User: The target is the ABC-type transport auxiliary lipoprotein component domain-containing protein from Alphaproteobacteria.

Target sequence: MNKTPIFLYLFIFLLGCQPIEKIDYVVFDNNQLSNFKILTNSIEIIEIFEKKISDPYIGHTLKVDPSERIRDWINNNFLAVGNENKFKVLILDASITQNKFENKDAKNFDEKTNYKYELNYLIEFTLYDSYNNFIASTLVESSRSTTSGIYISLDEKENIINDLIYQSLKDLSNESKKLLIKFMRDFIL

Starting minibinder sequence: QRKFALKAHMSPEDQALARFLARIYEEDPDSGILSASDLAALEAMLREARDTRLAHTLRSRLDQMDSLSPKHRFIYFRSILKEFFEPVE

Predicted structure:
């Protein structure tokens, strides 16, 4: 004897709930980022960037800020495999700003004011010997911007900002691969 | 007013170069741009400097500053100064 109420409840859950339109949330996939085996005995991340909590900076409002995204990439994708020398990653800029701007082409019911988001990354890869003598360094810079309306949902804003961060991180990662191979070839496997 | 002292491990040969860098930093801590005249003076000092640890580090790093945006040149210059100085407040 089948219990129609149980099957009906499951079916009603699937059909009776209005489908929530799901936002394709950004997934930060380290497999899409460059990885390296570094011929040093250590990798150290040094955060030089001083986070600001005043306008126009918004990094402090994020669950995971842009500098933490760099830390996650380095921690997951860089492996120290040598027995001498030190590799350091200096985070020099990991800022994101939000500014209002007027859309002069706005018509009728369109919003005249939008947000513009700008993300700036600057890192330095640096090699030192065991006595802390400088061997080499290279700088890597990336920046991106995007826009949104002012009255978007919090979920949509978070996704726009996370996409901006992820695309900037991919740019940073791709440029890092070029520059590490170019300037530090003897220390990269 | 924030003051900075040269780290004690720095060699005597580096002191003239370090004092020049500290003067630039103190004169223009908030400008956001290293002036062309200060950059030219630094490059001239580095041409005449002995091959010390500080001079070697600065030569290598200064070569990369030209590829940076103006904002990032200032940020990078300040990071170099923090490597060689510590606050005394």
């Amino acid at each position: 004897m089948n219990k129609t109420p149980i099957f009906l409840y499951l079916f009603i859950f699937l059909l009776g709930c209005q489908p929530i339109e799901k936002i394709d949330y950004v997934v930060f996939d380290n497999n899409q980022l460059s990885n390296f085996k570094i011929l040093t005995n250590s990798i150290e991340i040094i955060e030089i960037f001083e986070k600001k909590i005043s306008d126009p900076y918004i990094g402090h409002t994020l669950k995971v800020d842009p500098s933490e995204r760099i830390r996650d990439w380095i921690n997951n994708n860089f492996l120290a495999v040598g027995n001498e020398n030190k590799f350091k990653v200096l985070i020099l800029d990991a800022s994101i700003t939000q500014n209002k701007f007027e859309n002069k082409d706005a018509k009728n019911f369109d919003e005249k004011t939008n947000y513009k988001y700008e993300l700036n990354y600057l890192i330095e890869f640096t090699l030192y010997d065991s006595y802390n003598n400088f061997i080499a360094s290279t700088l890597v810079e990336s920046s991106r911007s995007t826009t949104s309306g002012i009255y978007i949902s919090l979920d949509e804003k978070e996704n726009i900002i996370n996409d901006l961060i992820y695309q900037s991180l991919k740019d940073l990662s791709n440029e890092s691969k070029k520059l590490l191979i170019k300037f530090m070839r003897d220390f990269i496997l | 007013q924030r003051k900075f002292a040269l780290k004690a491990h720095m060699s005597p040969e580096d002191q003239a170069l370090a004092r020049f860098l500290a003067r630039i930093y103190e004169e223009d801590p908030d400008s956001g741009i290293l002036s062309a005249s200060d950059l030219a003076a630094l490059e001239a000092m580095l041409r005449e400097a002995r091959d010390t640890r500080l001079a070697h580090t600065l030569r290598s790093r200064l070569d990369q500053m030209d590829s940076l945006s103006p904002k990032h040149r200032f940020i990078y210059f300040r990071s170099i100064l923090k490597e060689f100085f510590e606050p005394v407040e």

Reply: Every structure and binding outcome discussed here is a computational prediction, not a measurement.

User: What's the likely effect of mutating the binder's Gln64 to Tyr, Leu68 to His and Tyr76 to Thr?

Reply: Likely a large loss in binding. In the starting design, Gln64 hydrogen-bonds to the target's backbone at Ser137 and Leu139, Leu68 rests against target Leu139 and Glu141, and Tyr76 hydrogen-bonds to target Glu124. The variant has no reliable predicted placement, so its contacts are unknown and no single mutation can be blamed. The starting design remains the running best.

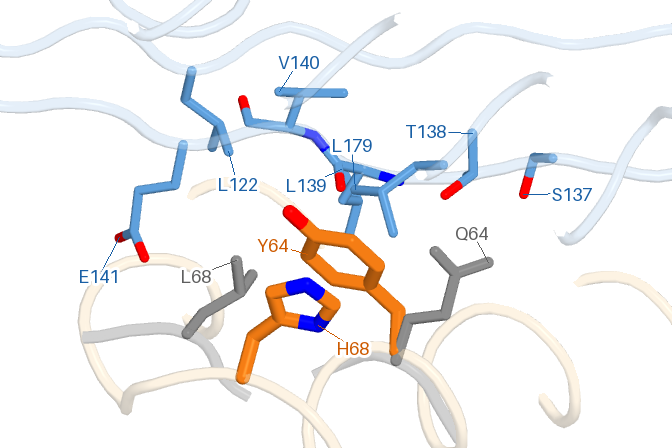
Gln64 to Tyr and Leu68 to His are overlaid on the earlier pose, with old side chains gray, new ones orange and target residues, including Ser137, Leu139 and Glu141, blue. Dashes in these pictures mark polar contacts in a single prediction; the text follows the consensus of the predictions, so the two can differ.

User: Does the variant with Ser60 to Phe, Leu68 to Tyr and Ile75 to Arg outperform the running best?

Reply: No, it is predicted to underperform badly and is dropped. Ser60 originally lies against target Phe134, Leu68 against Leu139 and Glu141, and Ile75 against Leu92 and Asp93. All three replacements are larger, so crowding is plausible, but there is no trustworthy pose to confirm it.

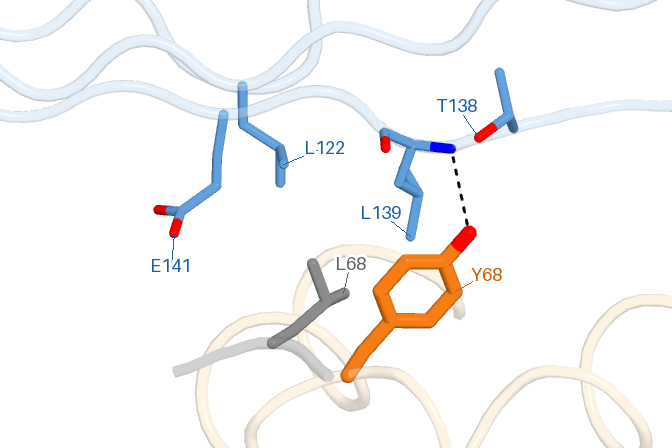
Leu68 to Tyr is shown with target Leu122, Leu139 and Glu141.

User: Does binding get worse or better with Arg61 to Thr, Lys71 to Arg and Ile75 to Asn?

Reply: Worse, most likely, so the running best stands. Arg61 and Lys71 form salt bridges with target Glu124 and Asp93, respectively. The variant's placement is uncertain. Arginine preserves the charge at 71, so losing the charge at 61 or the hydrophobic side chain at 75 seems the likelier cause.

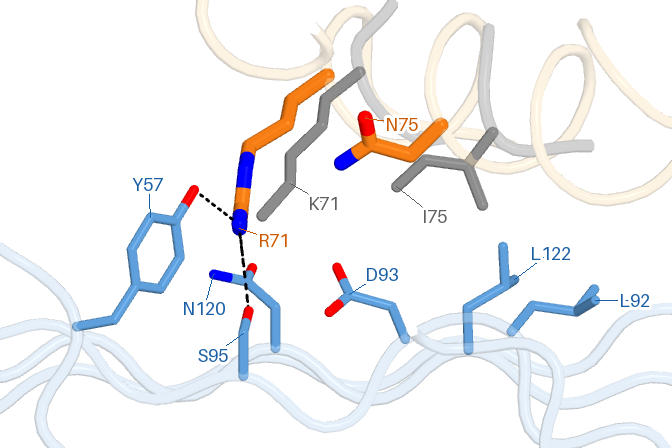
Lys71 to Arg and Ile75 to Asn appear with target Leu92, Asp93 and Ser95.

User: Say whether His72 to Glu with Tyr76 to Phe raises binding.

Reply: It doesn't; predicted binding falls sharply, and neither is kept. His72 hydrogen-bonds to target Asp93 and Glu141, two acidic residues that could repel a glutamate. Phenylalanine also lacks the hydroxyl that Tyr76 offers target Glu124. Both explanations are inferences, since the variant cannot be placed with confidence.

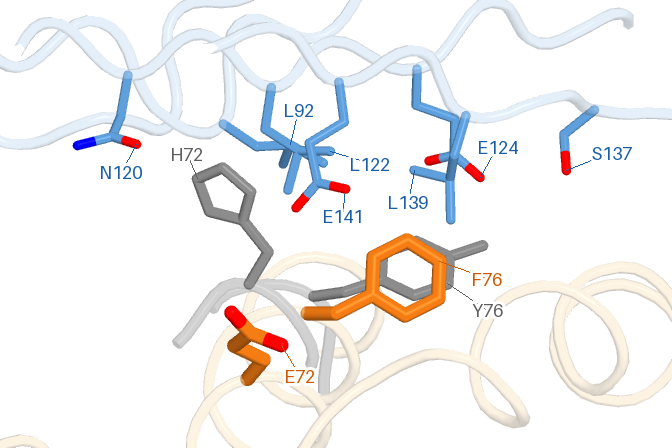
His72 to Glu and Tyr76 to Phe are overlaid on the earlier pose beside target Leu122, Glu124 and Glu141.

User: What's the likely effect of His72 to Lys with Tyr76 to Met?

Reply: A large predicted loss, leaving the running best unchanged. Lysine might seem suited to the target acids around His72, yet no dependable pose emerges. Positive charge there appears insufficient to make up for replacing both rings, which contact target Leu122 and Leu139.

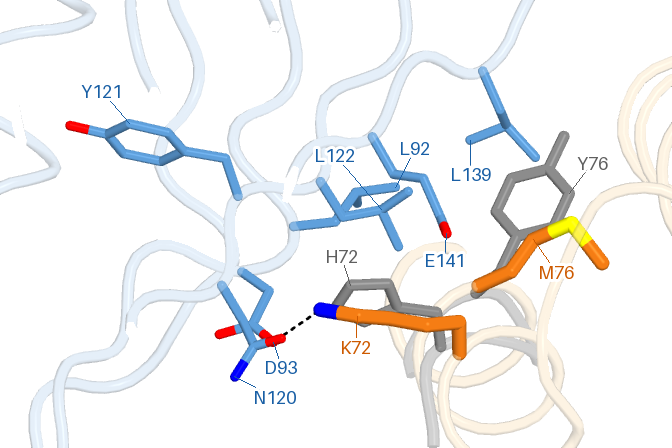
His72 to Lys and Tyr76 to Met are shown with target Asp93, Leu122, Leu139 and Glu141.

User: Would Gln64 to His, Leu68 to Arg and His72 to Phe beat the running best?

Reply: No, the variant is predicted to bind far worse and is set aside. Phenylalanine cannot reproduce His72's hydrogen bonds to the target acids, and the other mutations may disturb the contacts of Gln64 and Leu68 around target Leu139. The modelled complex is too uncertain to separate these effects.

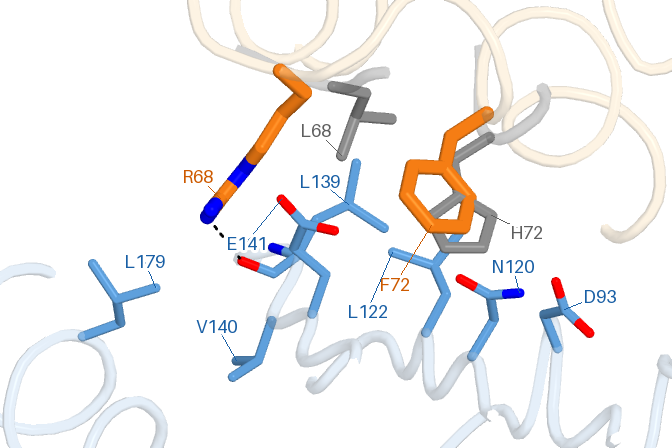
His72 to Phe and Leu68 to Arg appear with target Asp93, Leu139 and Glu141.

User: Is binding worse or better with Thr57 to Arg and Ser79 to Leu?

Reply: Better, according to the prediction. Thr57, in the binder's third helix, only grazes target Phe134, whereas Arg57 lies against it. In the fourth helix, Ser79 hardly reaches target Ile48 and Leu92, while Leu79 settles onto Leu92. The longer side chains plausibly cover more hydrophobic surface, though their separate contributions are unknown. This variant becomes the running best.

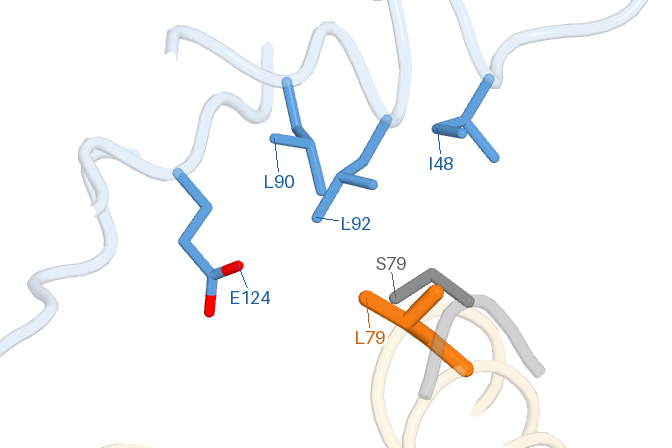
Ser79 to Leu is shown with target Ile48, Leu90 and Leu92.

User: Say whether Arg53 to His with His72 to Ile raises binding.

Reply: It doesn't; it greatly lowers predicted binding, and both are discarded. Arg53 contacts target Asn133, and His72 links target Asp93 and Glu141. Isoleucine's side chain cannot hydrogen-bond, which may contribute, but the new contacts cannot be read reliably.

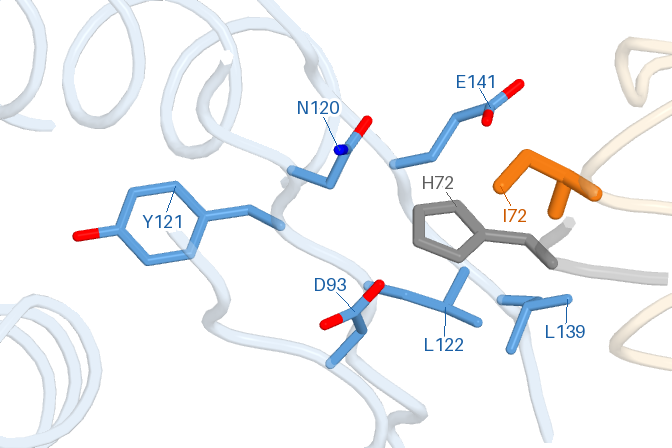
His72 to Ile appears with target Asp93, Leu122 and Glu141.

User: What should I expect from Arg53 to Ile with Lys71 to Pro?

Reply: A predicted loss in binding, so the running best holds. Arg53's contact with target Asn133 disappears, as do Lys71's salt bridge to target Asp93 and hydrogen bond to Ser95. Neither replacement makes a lasting contact, and proline may also distort the fourth helix.

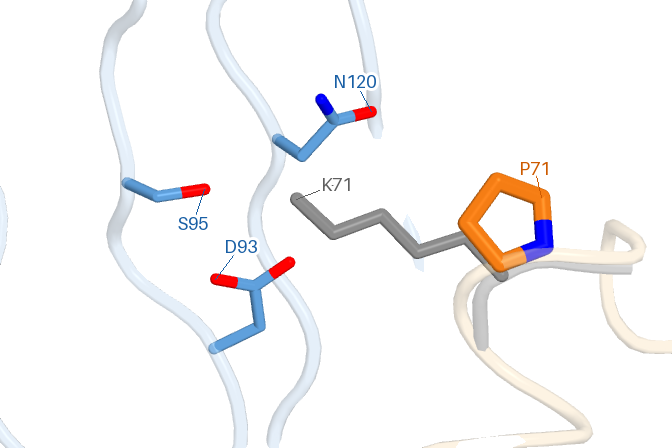
Lys71 to Pro is shown with target Asp93, Ser95 and Asn120.

User: Does Ser67 to Arg with His72 to Trp outperform the running best?

Reply: No, it is expected to underperform and is not kept. Ser67 only skims target Glu141, while Arg67 hydrogen-bonds to target Thr138 and the Leu139 backbone. Trp72 still packs against the target but loses histidine's hydrogen bonds to Asp93 and Glu141. The binder's Lys71 also trades its bonds with target Asp93 and Ser95 for others. The new contacts apparently fail to repay those lost.

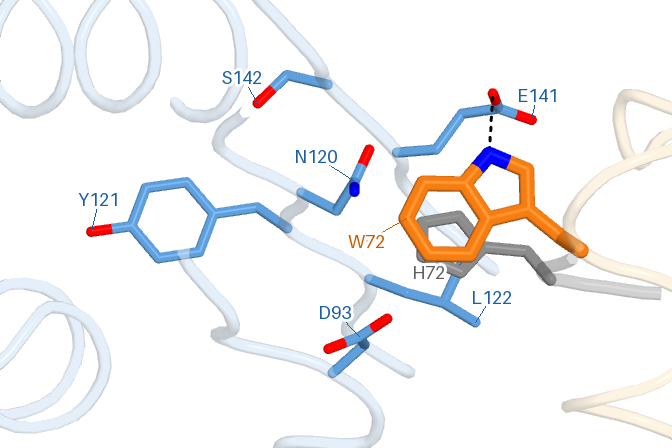
His72 to Trp appears with target Asp93, Asn120, Leu122 and Glu141.

User: Does binding get worse or better with Lys71 to Arg, Tyr76 to Val and Arg78 to Lys?

Reply: Most likely better. Arg71 keeps lysine's bonds to target Asp93 and Ser95 and adds packing against Asn120, perhaps through its broader charged group. Val76 retains contact with target Leu139 but gives up Leu92 and the hydrogen bond to Glu124, so tyrosine appears dispensable here. Position 78 has no consistent target contact before or after. All three mutations enter the running best, with none individually credited.

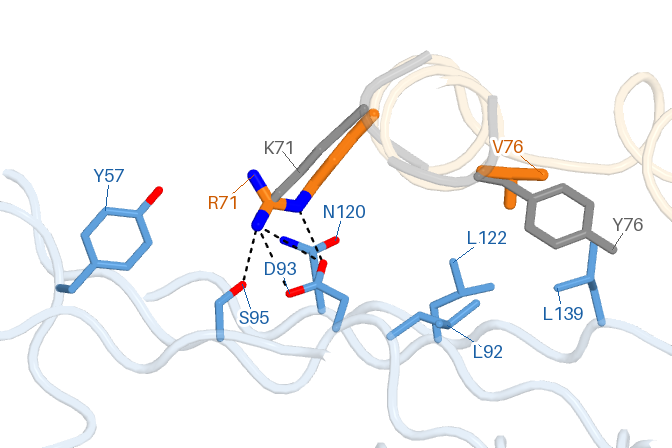
Lys71 to Arg and Tyr76 to Val are shown with target Asp93, Ser95, Asn120 and Leu139.

User: Say whether Arg53 to Leu, Arg57 to Ala and Gln64 to Asn raise binding.

Reply: They don't; predicted binding drops, and the running best stays. Leu53 loses arginine's hydrogen bond to target Asn133, while Ala57 still touches target Phe134. The shorter Asn64 keeps hydrogen bonds to target Thr138 and the Leu139 backbone but misses the Ser137 backbone, which the binder's Ser60 picks up. The lost bonds may matter, as may removing two positive charges.

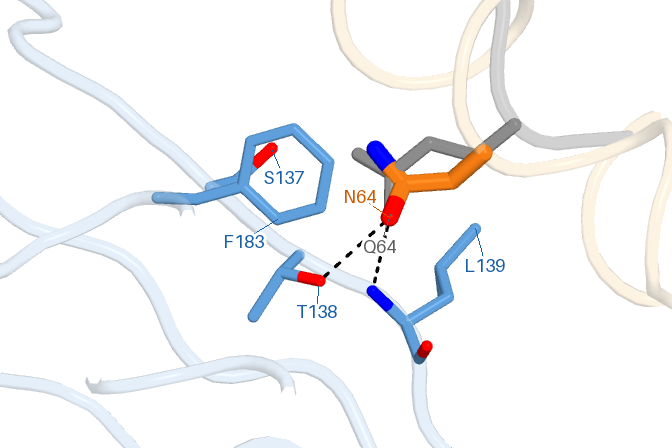
Gln64 to Asn appears with target Ser137, Thr138 and Leu139.

User: What's the likely effect of Ser69 to His with His72 to Met?

Reply: A large loss in modelled binding, so neither carries forward. Ser69, in the loop before the fourth helix, holds target Glu141 through both backbone and side chain, whereas His69 keeps only the backbone bond. Met72 touches target Asn120 and Leu122 but hydrogen-bonds to neither Asp93 nor Glu141. Weakening this polar network at two positions probably explains the drop.

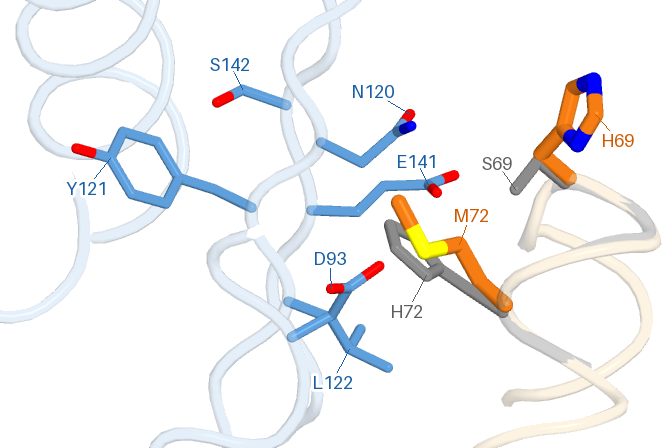
His72 to Met and Ser69 to His are shown with target Asp93, Leu122 and Glu141.

User: Is the variant with Arg53 to Ser, His56 to Arg and Gln64 to Arg stronger than the running best?

Reply: Yes, it is predicted to bind better and takes its place. Ser53 hydrogen-bonds to the backbone of target Phe134, replacing Arg53's bond to Asn133. Arg56 bonds to that backbone too, while keeping histidine's packing against Phe134. Arg64 gives up glutamine's bonds to target Ser137 and Thr138, keeps the Leu139 backbone bond, and lies against Leu139, Leu179 and Phe183. Its long hydrocarbon stem plausibly suits that hydrophobic patch, although this step does not isolate it.

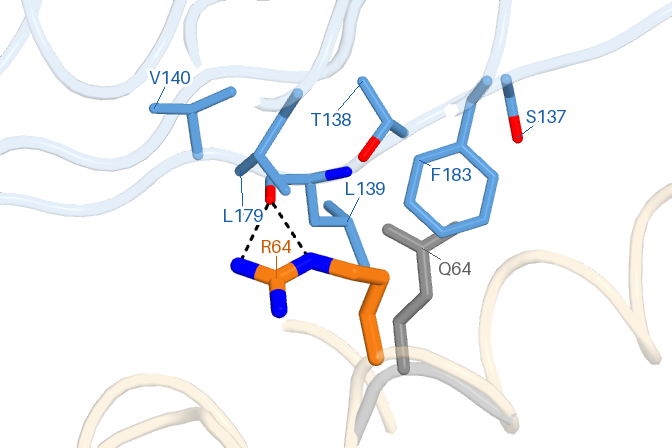
Gln64 to Arg appears with target Leu139, Leu179 and Phe183.

User: Is binding worse or better with Ala5 to Lys and Leu54 to Arg?

Reply: Better, the prediction suggests, and both join the running best. Neither position 5, in the binder's first strand, nor 54, in its third helix, steadily touches the target before or after. The binder's His72 gains contact with target Asn120, but the contacts do not really explain the improvement.

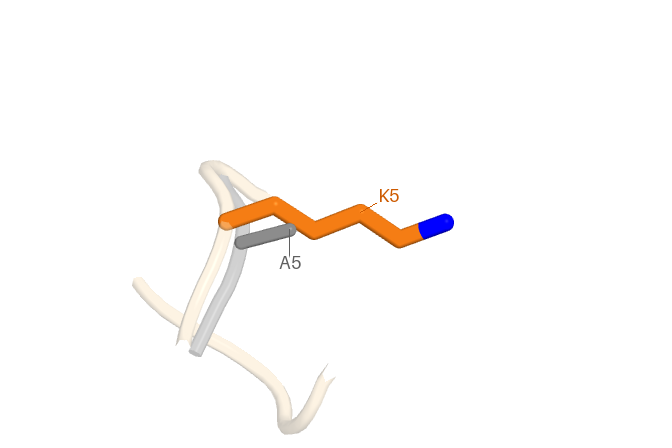
Ala5 to Lys is shown, with no target residue near enough to draw.

User: Say whether Ile24 to Leu with His72 to Ser raises binding.

Reply: It doesn't; predicted binding is about flat, so the running best is retained. Position 24, in the first helix, makes no lasting target contact either way. Ser72 loses the hydrogen bond to target Asp93 but keeps the one to Glu141 and still touches Leu122, while the binder's Ile75 gains contact with target Leu92. A small residue that preserves the Glu141 bond may therefore suffice, at least in this design.

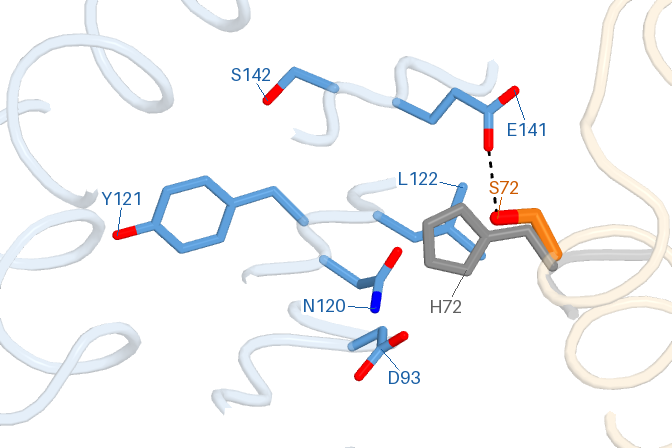
His72 to Ser appears with target Asp93, Leu122 and Glu141.

User: What's the likely effect of Asp14 to Glu, Ser60 to Ala and Glu86 to Pro?

Reply: A loss in predicted binding, so none is kept. Ala60 still meets target Phe134 but lacks the hydroxyl for Ser60's hydrogen bonds to target Ser137. That is a plausible cause, although positions 14 and 86, without stable target contacts in either design, could affect the binder's fold.

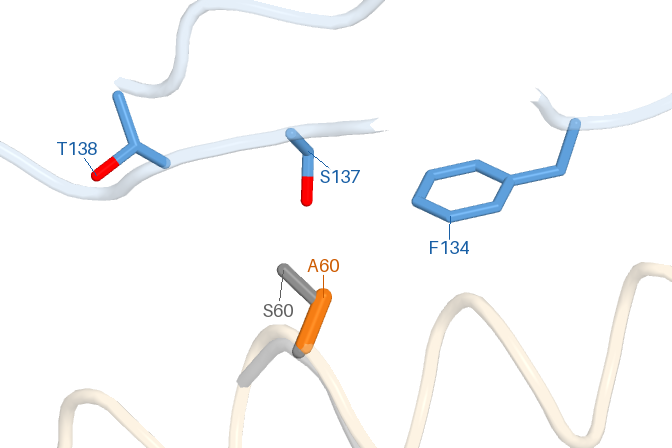
Ser60 to Ala is shown with target Phe134, Ser137 and Thr138.

User: Which design is best overall?

Reply: The overall best is: QRKFKLKAHMSPEDQALARFLARIYEEDPDSGILSASDLAALEAMLREARDTSRARRLRSRLDRMDSLSPRHRFIVFKLILKEFFEPVE

It is predicted to bind far better than the start, with a confidently modelled interface. It carries Ala5 to Lys, Arg53 to Ser, Leu54 to Arg, His56 to Arg, Thr57 to Arg, Gln64 to Arg, Lys71 to Arg, Tyr76 to Val, Arg78 to Lys and Ser79 to Leu.

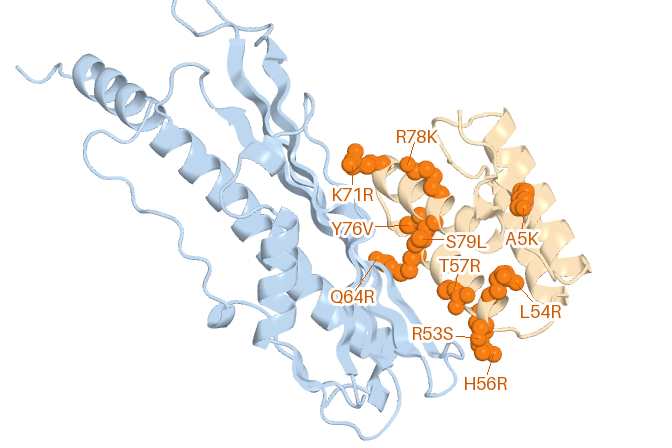
The whole final complex has the target in pale blue and the binder in pale orange, with side chains that differ from the start as orange spheres.

User: What does this target want from a binder?

Reply: The predictions favor hydrogen bonds along the target's exposed backbone, with packing beside them. On the binder's third helix, Ser53, Arg56 and Arg57 gather around target Phe134, Ser60 offers a hydroxyl to Ser137, Arg61 pairs with Glu124, and the long Arg64 reaches Leu139, Leu179 and Phe183.

In the loop and fourth helix, they favor hydrogen-bond donors at 69 and 72 for target Glu141, a positive side chain at 71 for target Asp93, and aliphatic residues at 75, 76 and 79 for target Leu122, Leu139 and Leu92. Histidine suits 72, and serine appears tolerated.

They disfavor hydrophobic or charged replacements at 72, proline at 71, polar residues at 75, and losing the hydroxyl at 60 or 69. Because every step combines mutations, each of these single-position preferences remains an inference.